Variants of a helical minibinder against a ClpS domain protein

The surface this binder covers has two main parts: a helix near the target's N terminus, where leucines and valines lie among glutamates, and a second helical patch that mixes polar and hydrophobic side chains. The target is a ClpS core domain-containing adaptor protein from Bacteroidota.

Target sequence: MSTQEKVLEEVLVEELTSLNNEIILYNDELNTFDHVINTLIKVCSHTAEQAEQCSLIVHYNGKCTVKTGEYKELKPQCTQLLEAGLSAEIV

Starting binder sequence: GELSPAEEEARVQKLRKAIKAKFAELNKMIKEMRKKDSGEFARLFSVIESNLDQAEKRFDEAVDKGNDKGIRDAGQRLKDIRRWFLEFKAKQ

In silico complex, binder last:
């Protein structure tokens, strides 16, 4: 079985129990949509559409997962979000 | 054991089709909820649909090019959009 077939099977099945860490962004009412969007693009490597989606989700739902991955890779990103004045944490 | 190159390609395209059905299923769920929306979430739904369409196009390109990382990335985006959409739906 090729590596491509294995990757496609993994995508199709979807992991039910991911242990990846997540950066959660919270609504804080202090930051503009534009600031949140630009920060997510810069810090989390979002496309403009991803960042706009997350910004709207935070607005309507109070929070949004903006990045998943290993703690060591998320820590500097989360720190940068906090330094930009956003309310974020790793879970 | 081993599949011939032709059999391997046929298997790849079968799996590709199954994954594209997952994209289509989610898109259908979003459109159904959008029909019930009074317009309050119109921008949100437009952005989600665009993001999902982009992810599917990137998935197709990654499969065409044998880009395993691209396939994983697109799959993760599909999973994230589905999780978020279901959570949003549950709160409405």

The binder has 92 residues and three helices. Helix 1 lies along the target's Leu8, Val11 and Leu12, helix 2 meets its Glu52, Gln53, Leu56 and Tyr60, and helix 3 reaches both patches. Every structure and outcome described here is computed, not measured. Each step ranks a variant against the parent sequence, meaning the best design up to that point. Mutations are always in the binder.

The first step changes glutamate 8 to leucine in helix 1 and tryptophan 84 to phenylalanine in helix 3, and the variant ranks worse. In the parent, Glu8 sits near the like charge of target Glu5, while Trp84 rests against target Ile57. The variant cannot be placed on the target reliably, so its contacts offer no explanation. Neither mutation is kept.

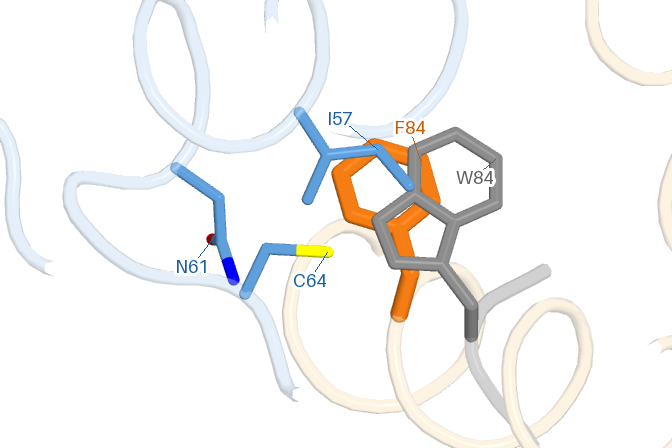
Tryptophan 84 to phenylalanine, with the old side chain in gray, the new one in orange and target Ile57, Asn61 and Cys64 in blue. Dashes in these pictures mark polar contacts in a single prediction; only those that persist from model to model count as bonds in the text.

With leucine 15 to tyrosine in helix 1 and lysine 91 to threonine in helix 3, predicted affinity is lower. Leu15 lies against target Glu5, Leu8 and Glu9, whereas Lys91 only grazes target Asn61. A bulky phenol may fit poorly where the leucine sits, but the binding mode is again uncertain and either mutation could be responsible. The starting design remains the parent.

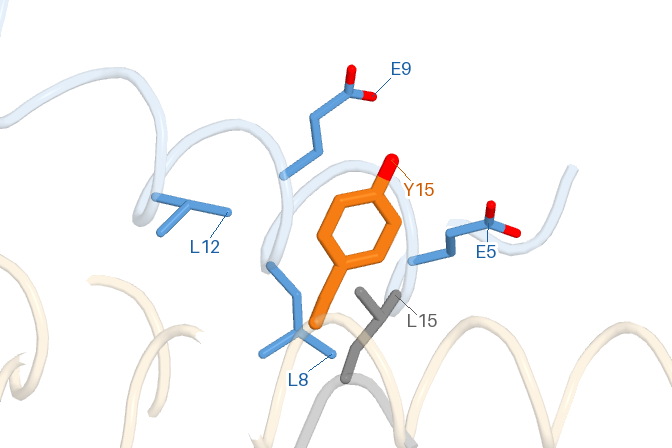
Leucine 15 to tyrosine beside target Glu5, Leu8, Glu9 and Leu12.

Next come isoleucine 19 to valine in helix 1 and isoleucine 48 to methionine in helix 2, and this design ranks far better. The smaller valine keeps target Val11 and Leu12 but lets go of Leu8. Methionine lies against target Gln53 as isoleucine does, and nearby binder Leu44 and Arg43 gain packing with target Gln53 and Leu56, respectively. An unbranched, flexible side chain may let helix 2 settle more snugly, though this step alone cannot separate the mutations. Both enter the parent sequence.

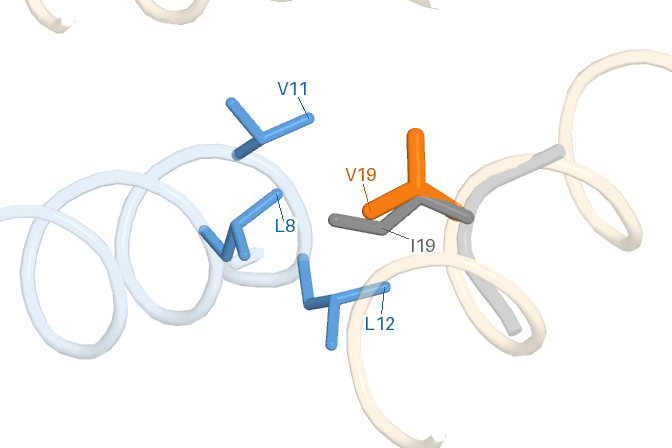
Isoleucine 19 to valine, shown with target Leu8, Val11 and Leu12.

Changing arginine 16 to tyrosine in helix 1 together with lysine 91 to glycine is computed to be favorable. Position 16 hardly reaches target Leu8 with either side chain, and glycine gives up the packing and hydrogen bond that Lys91 makes with target Asn61 in this parent. Elsewhere, binder Lys79 and Glu87 gain contact with target Glu15 and Cys64, respectively. The mutated sites themselves do not explain the gain. Both mutations carry forward.

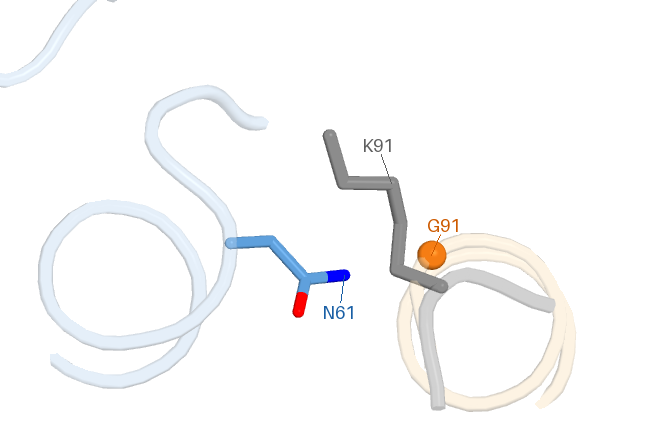
Lysine 91 to glycine near target Asn61.

The variant with leucine 15 to phenylalanine and, in helix 3, aspartate 68 to phenylalanine is expected to be a weaker binder. Phe15 extends to target Leu12, but binder Lys22 loses its contact there. Phe68 adds target Gln4 while forfeiting the aspartate's hydrogen bond to target Thr3, and binder Ile71 comes away from Gln4. The rings seem to displace their neighbors more than they add to the interface. The parent is unchanged.

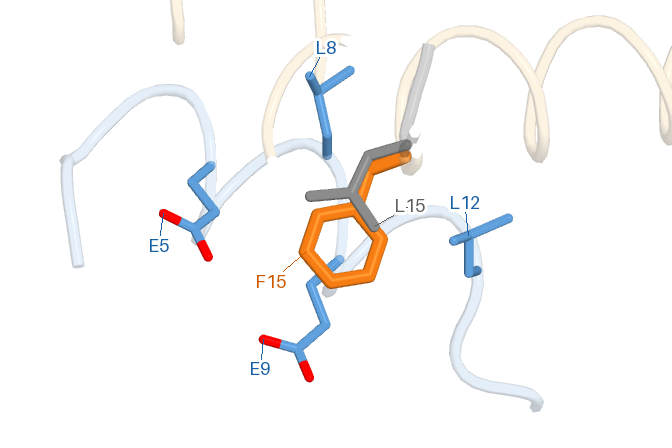
Leucine 15 to phenylalanine among target Glu5, Leu8, Glu9 and Leu12.

Phenylalanine 88 to tyrosine, a single mutation late in helix 3, ranks far worse. Phe88 packs against target Ile57 and Asn61, whereas tyrosine retains only the backbone hydrogen bond to Asn61. The backbone bond from binder Glu40 to target Tyr60 also disappears. Since the only addition is a hydroxyl, the likely reading is that this site has no room or no partner for a polar group at the ring's tip. Phenylalanine stays.

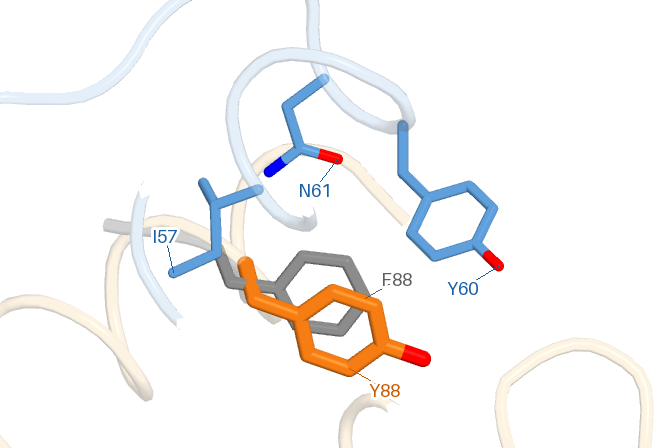
Phenylalanine 88 to tyrosine with target Ile57, Tyr60 and Asn61.

For serine 50 to arginine in helix 2 with arginine 82 to lysine in helix 3, predicted affinity is higher. The short serine just brushes target Glu49, while arginine reaches target Glu52 and forms a salt bridge. Binder Gln54 also gains packing against Glu49. Position 82 has no persistent target contact before or after, so the new charge pair on this acidic patch is the more plausible cause, though it is not tested alone. The pair joins the parent sequence.

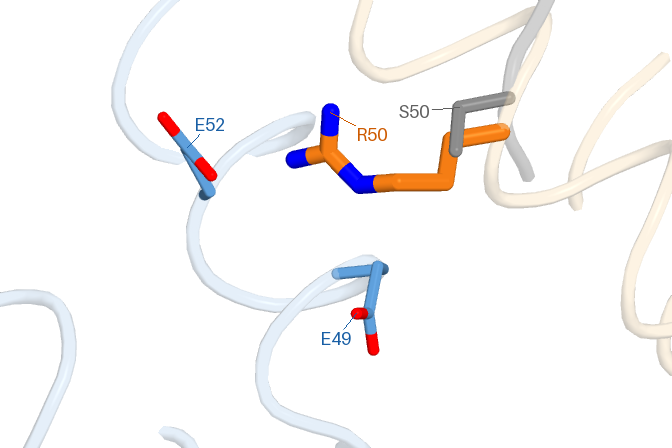
Serine 50 to arginine facing target Glu49 and Glu52.

Glycine 66 to leucine, in the loop before helix 3, combined with tryptophan 84 to tyrosine, is computed to be strongly unfavorable. Position 66 remains at the fringe of target Gln4. In this parent, Trp84 spans target His46, Gln50, Gln53, Cys54 and Ile57 and hydrogen bonds to the backbone of Thr65. Tyrosine picks up target Cys64 but loses His46, Gln50 and that bond. The indole's breadth and its NH donor probably matter, although replacing a loop glycine could also strain the binder. Both mutations are dropped.

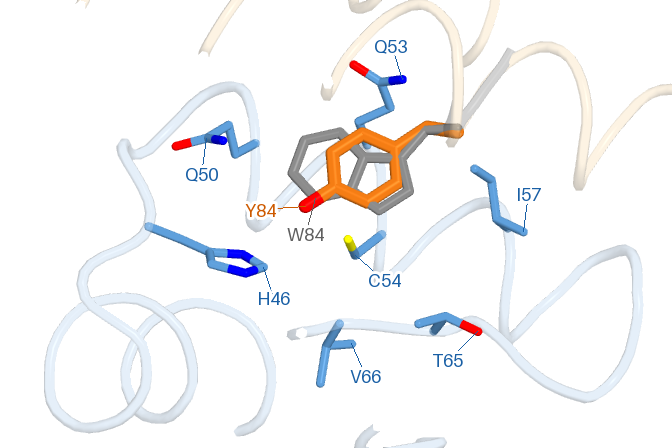
Tryptophan 84 to tyrosine amid target His46, Gln50, Gln53, Cys54, Ile57, Thr65 and Val66.

Returning valine 19 to isoleucine leaves predicted affinity about the same. The extra methyl group restores contact with target Leu8, alongside Val11 and Leu12, to no evident benefit. Either aliphatic residue appears to serve, which suggests that Met48 accounts for most of the earlier large gain. The parent keeps valine.

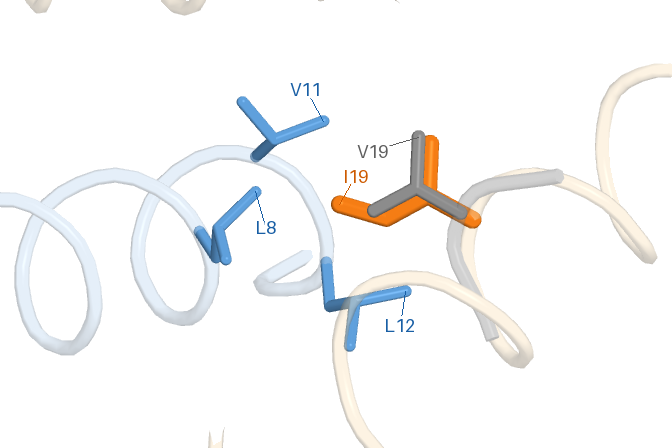
Valine 19 to isoleucine alongside target Leu8, Val11 and Leu12.

With methionine 48 to asparagine and, in helix 3, isoleucine 71 to asparagine, the design is expected to be a much weaker binder. Asn48 no longer holds target Gln53, and Asn71 touches target Leu8 in place of Gln4 and Val7. Binder Leu44 also loses target Ile57. Short polar amides are probably poor substitutes for hydrophobic packing, but both patches are altered at once and the cost cannot be divided between them. The variant is set aside.

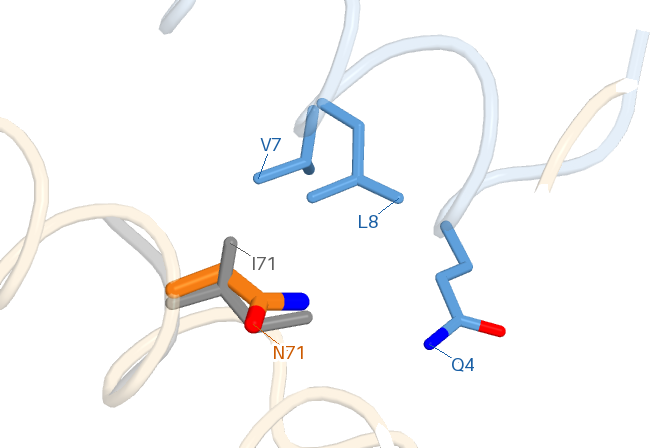
Isoleucine 71 to asparagine near target Gln4, Val7 and Leu8, with the old binder laid onto the new pose.

Isoleucine 81 to alanine, in helix 3, ranks better. The isoleucine makes only glancing contact with target Gln53, the alanine has no regular partner on the target, and binder Asn51 loses its packing against target Glu49. These contacts do not account for the result, although less bulk might ease crowding between the helices. Ala81 becomes part of the parent sequence.

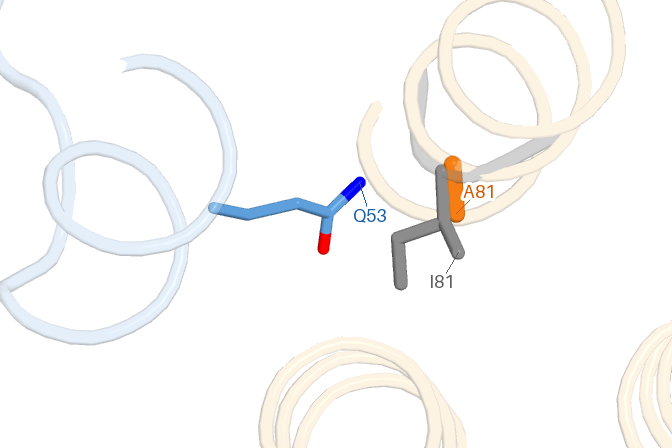
Isoleucine 81 to alanine next to target Gln53.

Valine 12 to alanine in helix 1, paired with glutamate 40 to lysine in the loop before helix 2, is computed to be roughly neutral. Valine packs against target Glu5, while alanine merely skims Glu5 and Leu8. Position 40 bonds to target Tyr60 through its backbone, which may be why reversing its charge is tolerated. The parent stands.

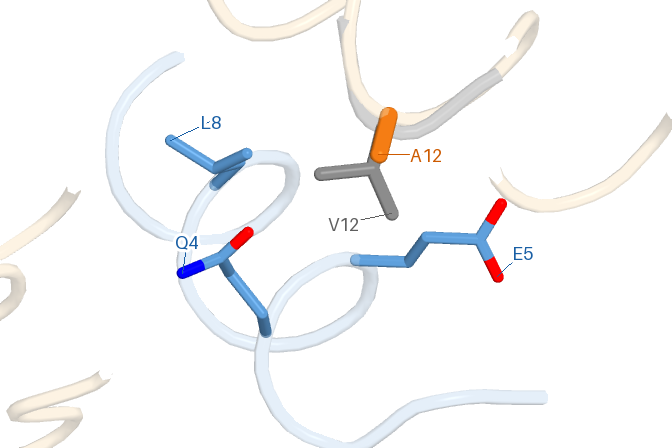
Valine 12 to alanine with target Gln4, Glu5 and Leu8.

Taking glutamate 40 to aspartate makes no clear difference to the ranking. The backbone hydrogen bond to target Tyr60 survives the shorter side chain, again suggesting that the main chain does the work here. Glu40 is retained.

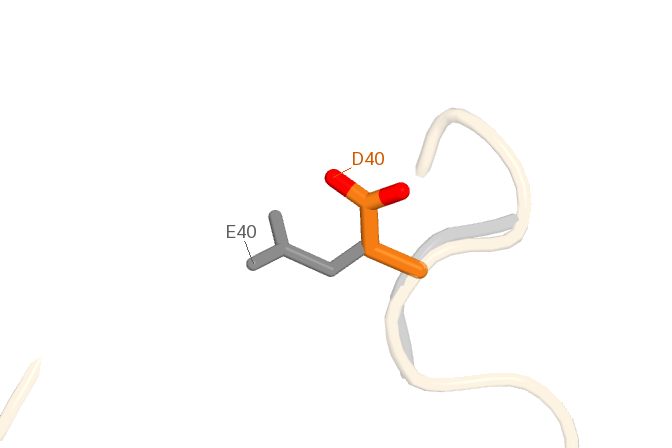
Glutamate 40 to aspartate, with no target residue near enough to draw.

After isoleucine 71 to threonine and glycine 91 to phenylalanine, predicted affinity is essentially unchanged. Threonine, branched like isoleucine, keeps target Val7 but loses Gln4. Phe91 settles against target Asn61, while binder Phe88 loses its backbone bond to that residue and its packing with target Ile57. Gains and losses may cancel, or each may be small. Neither mutation is adopted.

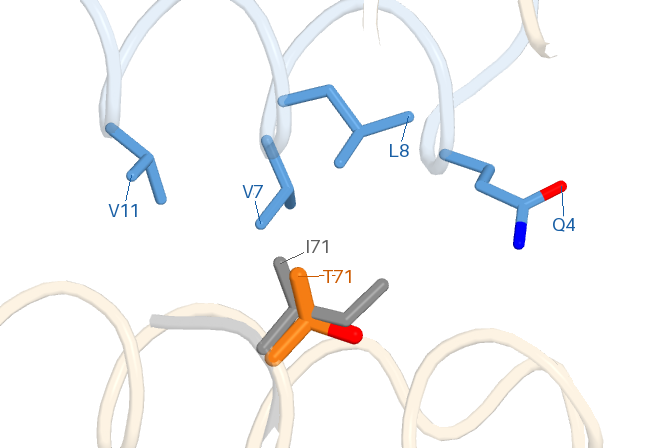
Isoleucine 71 to threonine beside target Gln4, Val7, Leu8 and Val11.

The helix 3 pair of glutamine 76 to arginine and lysine 79 to histidine ranks about level with the parent. Arginine loses the glutamine's hydrogen bond to target Glu15 and finds no lasting salt bridge. Lys79 bonds to the backbone of target Glu10 and Val13 and lies against Val11 and Glu15; histidine instead bonds to the backbone of Val11 and touches Glu14. This edge seems to accept different polar arrangements, and the parent stays as it is.

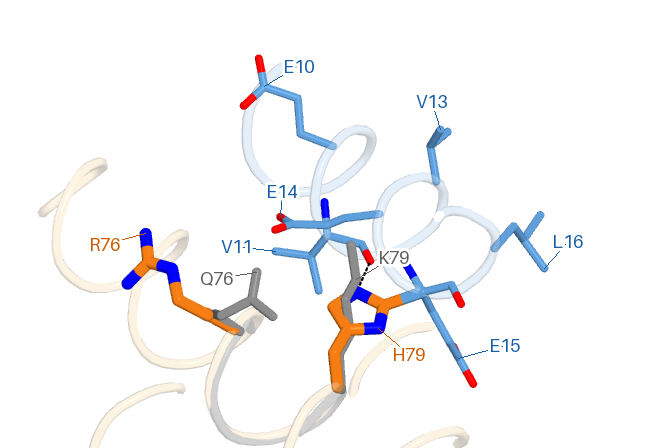
Glutamine 76 to arginine and lysine 79 to histidine along target Glu10, Val11, Val13, Glu14, Glu15 and Leu16.

With phenylalanine 41 to histidine, in the loop before helix 2, the design is expected to bind about equally well. Both rings rest on target Tyr60, so a flat side chain may be enough even when it is more polar. The mutation is not carried forward.

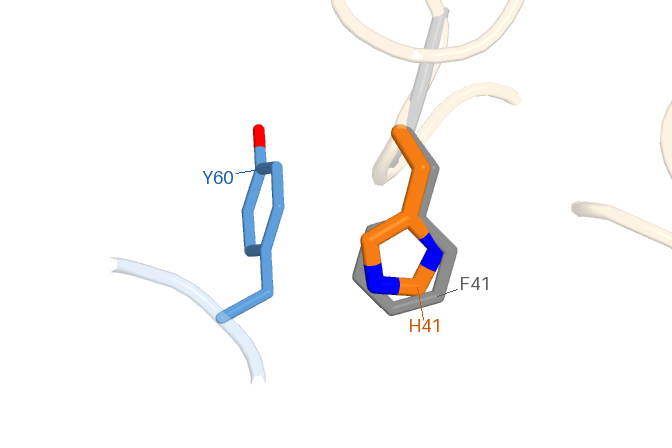
Phenylalanine 41 to histidine against target Tyr60.

The best design in the series is therefore the parent formed at the isoleucine 81 to alanine step. It ranks far better than the start, has a confidently predicted interface, and differs by Tyr16, Val19, Met48, Arg50, Ala81, Lys82 and Gly91.

Final binder sequence: GELSPAEEEARVQKLYKAVKAKFAELNKMIKEMRKKDSGEFARLFSVMERNLDQAEKRFDEAVDKGNDKGIRDAGQRLKDAKRWFLEFKAGQ

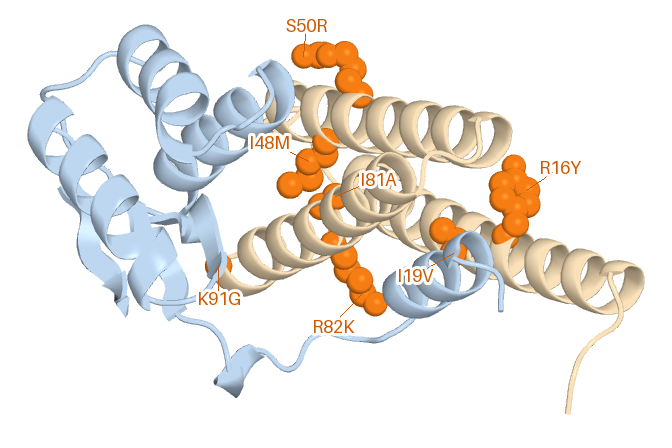
The whole final complex, with the target in pale blue, the binder in pale orange and side chains that differ from the start as orange spheres.

Along the target's N-terminal helix, the predictions favor moderately sized aliphatic side chains on the binder: leucine at 15, valine or isoleucine at 19, and isoleucine or perhaps threonine at 71, with aspartate at 68 bonding to target Thr3. On the second patch they favor methionine at 48 against target Gln53, tryptophan at 84 across the surface from target His46 to Ile57, and phenylalanine at 88 against target Ile57. They also favor a small residue at 81 and probably arginine at 50, opposite target Glu52. Binder positions 12, 40, 41, 76 and 79 appear tolerant of the replacements tried.

The clearest thing to avoid, by these predictions, is tyrosine at 88. Aromatic rings at 15 and 68, smaller rings at 84, and asparagine at 48 and 71 also look unfavorable, with the caution that each is seen only alongside a second mutation.